The target is a bacterial virulence factor domain-containing protein.

Target sequence: MQEFLARISQRRAASRSGRLRGSGILTRYQILYWKTVPAQVKVFPESGRPLTRLMPDRFQAEIDRMAMEQGLAGTDDYLNQWQWTAKLERSGNPAQVLEALIQELEAEWNSRSSE

Starting nanobody, numbered sequentially along the chain: QVQLVESGGGLVQPGGSLRLSCVDSRSIVSTSVPNWYRQAPGKERELVAALLLAGATNYADSVKGRFTISRDNAKNTVYLQMRDLKPEDTAVYYCNLVNPFIKERSPWGQGTQVTVSS

The structures and outcomes described here are unverified predictions from a structural model, not measurements.

Trial 1. What does N58Q+K103T do to affinity for the target?

Result: It lowers the predicted affinity. In CDR2, N58 packs on target M68 and A73 and hydrogen-bonds to the A73 backbone; the longer glutamine keeps only the A73 packing. In CDR3, threonine still touches target W82 but loses the lysine's hydrogen bond to that backbone and its contacts with target L79 and N80. Either loss could be responsible. The starting design remains the current lead.

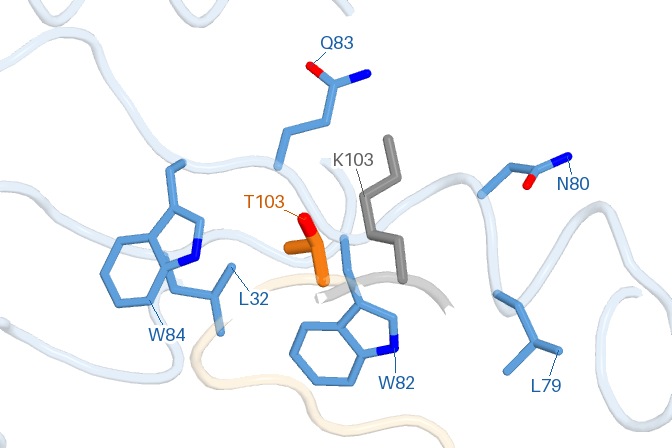
K103T near target L79, N80 and W82, with the old side chain gray, the new one orange and target residues blue. In every panel, a dashed line is a polar contact in that particular model; some don't hold up in repeat predictions, and the text doesn't count them.

Trial 2. Does A54T+T57S+K103R tend to improve or spoil binding?

Result: It tends to spoil it, in the model. T54 adds a hydrogen bond to target D64 but leaves target A61, and binder G55 and A56 lose their backbone bonds to D64. The larger threonine may disturb this CDR2 turn. Position 57 only grazes target M68 either way, and R103 keeps most of the lysine's contacts.

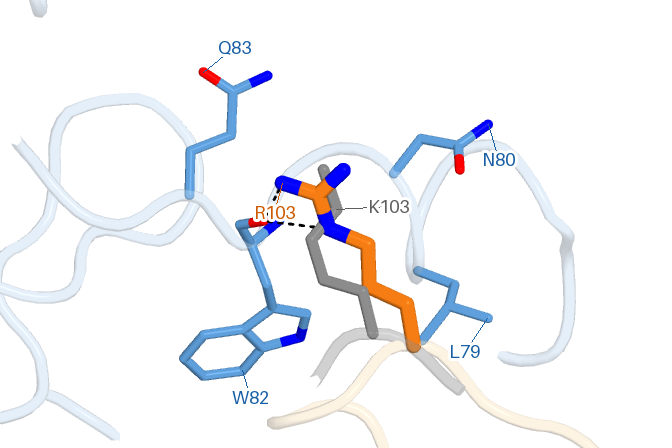
K103R near target L79, N80, W82 and Q83.

Trial 3. Is L52I expected to increase affinity?

Result: No; a large decrease is expected. Binder L52, in CDR2, nestles against target D64, M68 and A73, and with isoleucine the model cannot place the binder confidently. The two side chains are equal in size and similarly hydrophobic, so shape probably matters: isoleucine branches closer to the backbone.

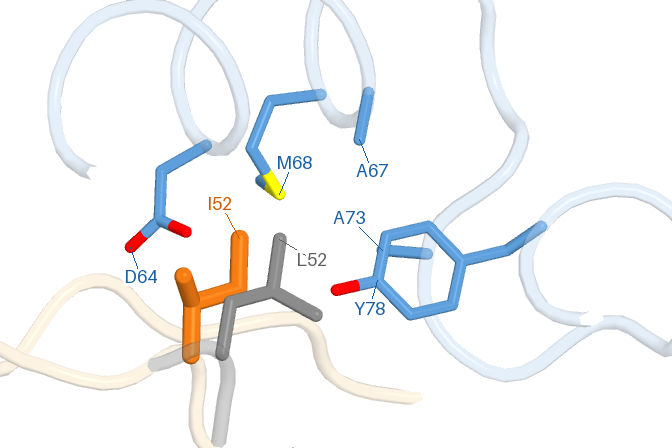
L52I laid onto the earlier design's pose, among target D64, M68, A73 and Y78.

Trial 4. What does V33A+F101Y do to affinity?

Result: It raises the predicted affinity. In CDR1, alanine gives up the valine's contact with target Y78, which binder L52 now reaches. In CDR3, Y101 keeps the packing on target L32 and the backbone bond to target W84, and adds target L54. Its larger ring system with the added hydroxyl may cover more surface, though neither edit can be credited alone. This design becomes the current lead.

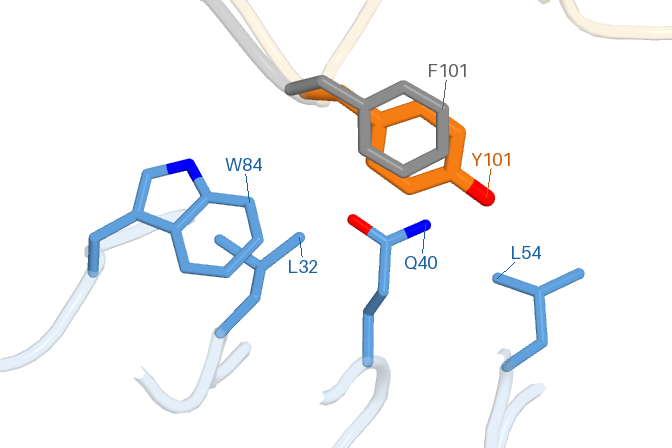
F101Y near target L32, Q40, L54 and W84.

Trial 5. Does L52H tend to improve or spoil binding?

Result: It is predicted to spoil it badly. The leucine sits among target D64, M68, A73 and Y78, and histidine leaves no reliable pose. A flat, polar ring seems a poor match for this largely nonpolar niche.

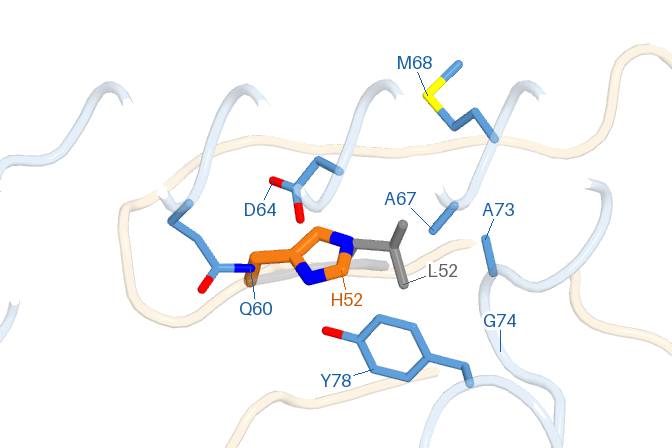
L52H among target D64, M68, A73 and Y78.

Trial 6. Is G55V+N58H+P100T expected to increase affinity?

Result: No; a steep decrease is expected, and the binder's placement becomes uncertain. In the current lead, G55 bonds to target D64 through its backbone, N58 bonds to target A73, and P100 in CDR3 rests on target W82. Replacing glycine or proline changes the shapes a loop can adopt, but the three edits cannot be separated.

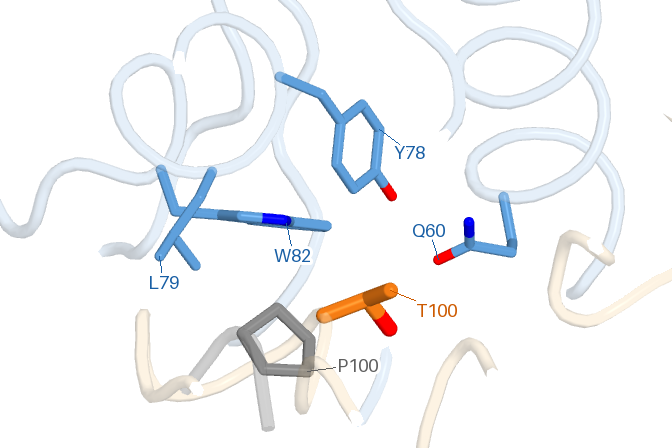
P100T near target Q60, Y78, L79 and W82.

Trial 7. What does L52V+G55H+A56P do to affinity?

Result: It sharply lowers the predicted affinity, leaving no trustworthy pose. Valine is shorter than the leucine it replaces, histidine removes the glycine's flexibility, and proline lacks the backbone NH that A56 probably donates to target D64. Any of these could undo the grip of CDR2.

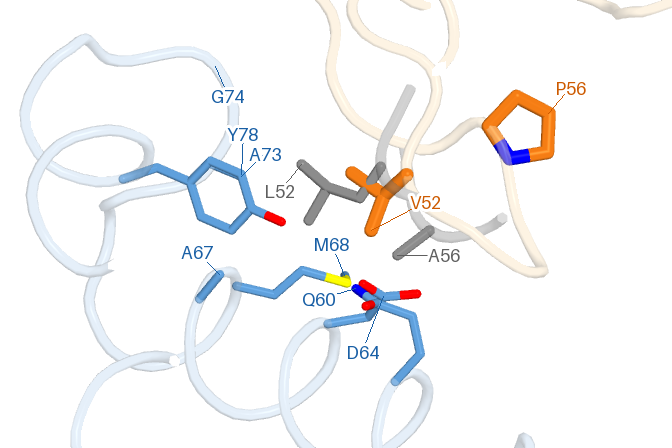
L52V and A56P near target D64, M68, A73 and Y78.

Trial 8. Does P100R+Y101F tend to improve or spoil binding?

Result: It tends to spoil the modelled binding. R100 keeps target W82, reaches target L32 and L54, and hydrogen-bonds to target Q60. But F101 trades L32, L54 and the backbone bond to target W84 for contact with target Q40, and binder L52 leaves target Y78. Phenylalanine makes that W84 bond in the starting design, so the arginine may be displacing it.

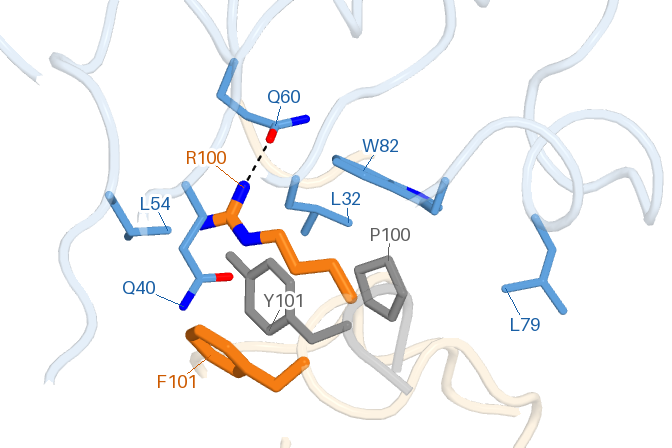
P100R and Y101F near target L32, Q40, L54, Q60 and W82.

Trial 9. Is L52H+L53I+N99S expected to increase affinity?

Result: No; a large decrease is expected, with no dependable pose. In the current lead, L53 of CDR2 lies against target Q60 and W82, while N99 of CDR3 only brushes target L79. L52H has this effect by itself, so little can be learned about its companions.

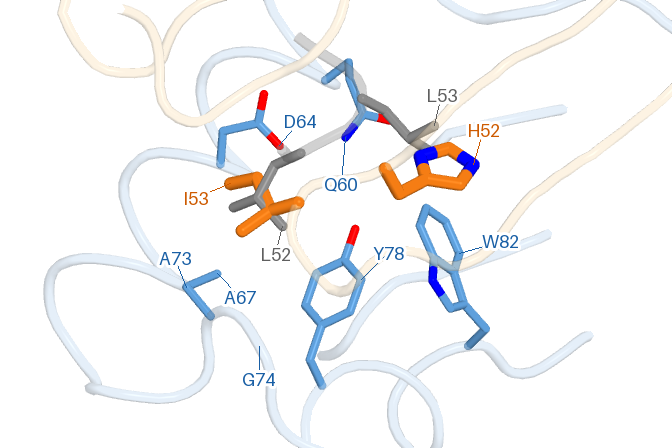
L52H and L53I near target Q60, D64, Y78 and W82.

Trial 10. What does K103I do to affinity?

Result: It greatly raises the predicted affinity. The lysine touches target L79 and W82 and bonds to the W82 backbone. Isoleucine gives up that bond and L79, and instead lies along target strand residues W82, Q83 and W84. Binder L53 also gains a backbone bond to target D64. A hydrophobic side chain near two tryptophans is plausibly worth more than the lost hydrogen bond. The edit joins the current lead.

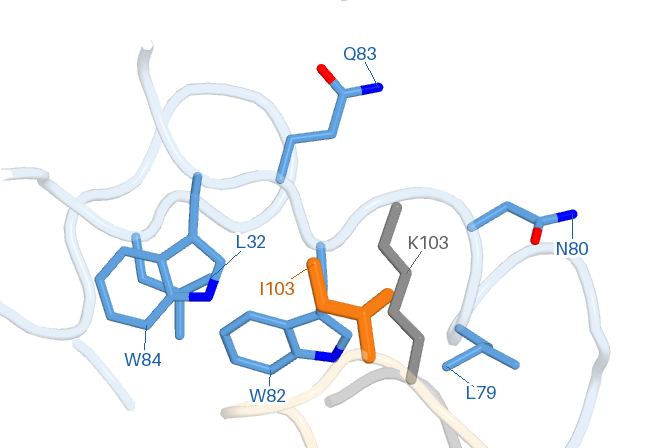
K103I near target L79, W82, Q83 and W84.

Trial 11. Does L53N+A56G tend to improve or spoil binding?

Result: It is predicted to spoil it severely, and the model settles on no convincing pose. Binder L53 packs on target Q60 and W82, binder A56 packs on target D64 and M68, and both make backbone bonds to D64. Asparagine and glycine remove nonpolar surface and may loosen the turn.

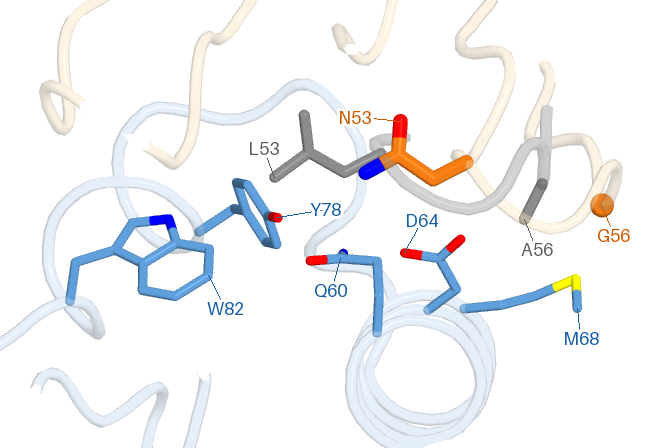
L53N and A56G near target Q60, D64, M68 and W82.

Trial 12. Is N35K+L53F+V98I expected to increase affinity?

Result: No; a large decrease is expected. F53 retains target Q60 and W82 but loses the backbone bond to target D64. I98 in CDR3 still meets target L79, and K35 in CDR1, like the asparagine, only skims target G74.

Elsewhere, binder Y37 loses its bond to the target G74 backbone, binder A50 leaves target A73, and binder P100 leaves W82. A new backbone bond from P100 to target Q40 and contact between I103 and target L32 apparently do not compensate. The added bulk may shift the whole binder.

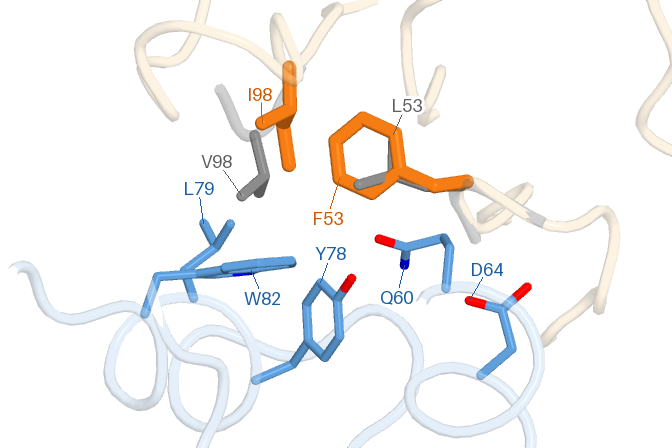
L53F and V98I near target Q60, D64, L79 and W82.

Trial 13. What does L52Y+N58R+I103E do to affinity?

Result: It lowers the predicted affinity drastically, and no credible pose emerges. Tyrosine may crowd the leucine's niche, arginine may be too long for the asparagine's bond to target A73, and glutamate brings a charge to the site beside target W82 and W84. Their shares of the loss are unknown.

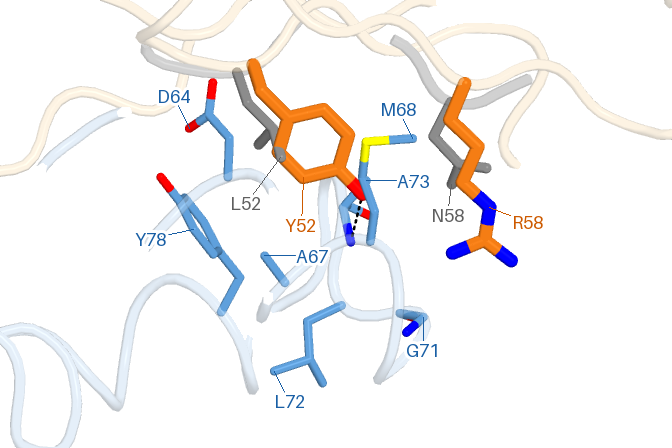
L52Y and N58R near target D64, M68, A73 and Y78.

Trial 14. Does L52H tend to improve or spoil binding now that the current lead carries I103?

Result: It again spoils the modelled binding badly and leaves the pose uncertain. The improved CDR3 apparently cannot make up for losing the leucine's fit against target D64, M68, A73 and Y78.

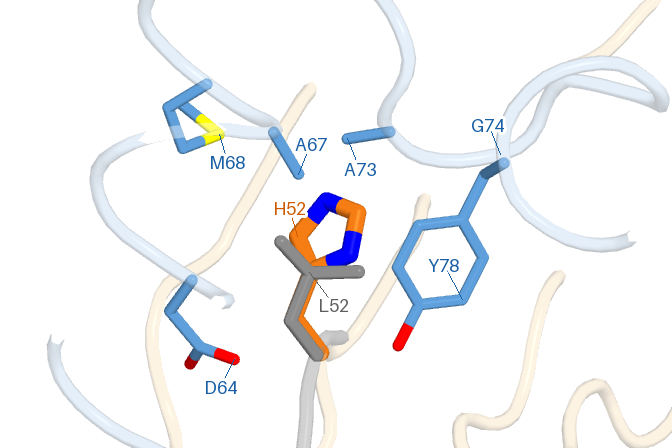
L52H laid onto the earlier design's pose, among target D64, M68, A73 and Y78.

Trial 15. Is P100I expected to increase affinity?

Result: No; a decrease is expected. Isoleucine gains contact with target L54 and a backbone bond to target Q40, but abandons the proline's seat on target W82. In CDR2, A50 leaves target A73, L52 leaves target Y78, and L53 loses its bond to target D64. The rigid proline may help hold CDR3 in a shape that lets both loops engage.

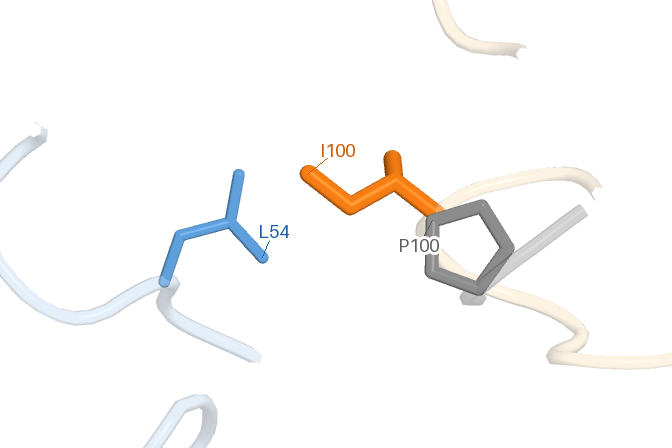
P100I near target L54, with the old binder laid onto the new pose.

Trial 16. What does T31I+P34L+E104R do to affinity?

Result: It raises the predicted affinity. CDR1 positions 31 and 34 have no consistent contact with the target before or after, and CDR3 position 104 only grazes target L79. Binder A33 gains contact with target Y78, while binder L53 loses its backbone bond to target D64. These contacts do not clearly explain the gain, though a reshaped CDR1 is one possibility. All three edits are kept.

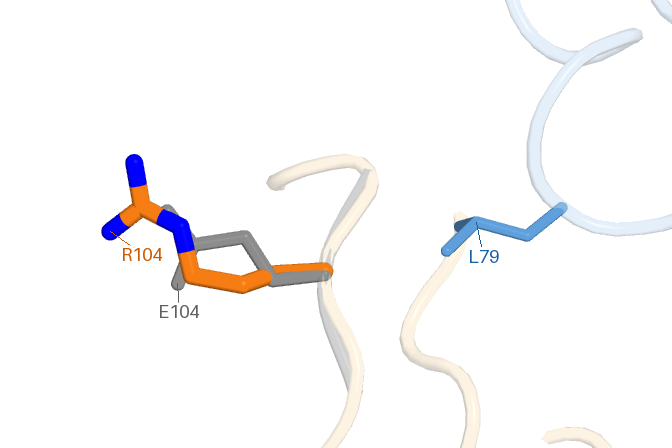
E104R near target L79.

That design is the best overall. It carries T31I+V33A+P34L+F101Y+K103I+E104R, has a confidently modelled interface, and is predicted to bind far better than the starting nanobody.

Final sequence: QVQLVESGGGLVQPGGSLRLSCVDSRSIVSISALNWYRQAPGKERELVAALLLAGATNYADSVKGRFTISRDNAKNTVYLQMRDLKPEDTAVYYCNLVNPYIIRRSPWGQGTQVTVSS

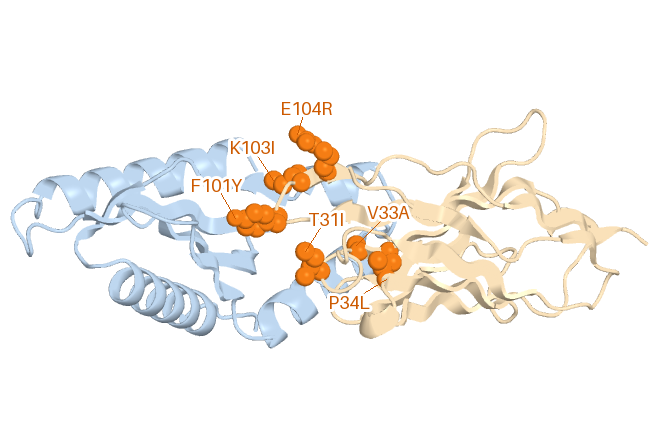
The whole final complex, with the target pale blue, the binder pale orange and side chains that differ from the start as orange spheres.

So what does this target want from a binder? Against its helices, the predictions favor an unchanged CDR2. That means leucine at 52 against target D64, A73 and Y78, leucine at 53 against target Q60 and W82, and the small A54, G55 and A56 offering their backbones to D64. Binder N58 supplies a short polar side chain for the target A73 backbone. Only position 52 is varied alone, so the case for the others is less certain.

Against the target's strands, the predictions favor proline at 100 on W82, an aromatic residue at 101, and hydrophobic isoleucine at 103 along W82, Q83 and W84, the clearest gain from a single edit. In the final design, Y101 packs on target K42, T52 and W84 and bonds to the W84 backbone.

Supporting contacts come from framework Y37 and L47 at target G74, binder A33 at target Y78, binder V98 at target L79, and a salt bridge from binder R105 to target D76.

The predictions argue against replacing L52, even with isoleucine, against crowding or loosening the CDR2 turn, and against removing P100. They also discourage gaining a new hydrogen bond at the cost of established contacts elsewhere.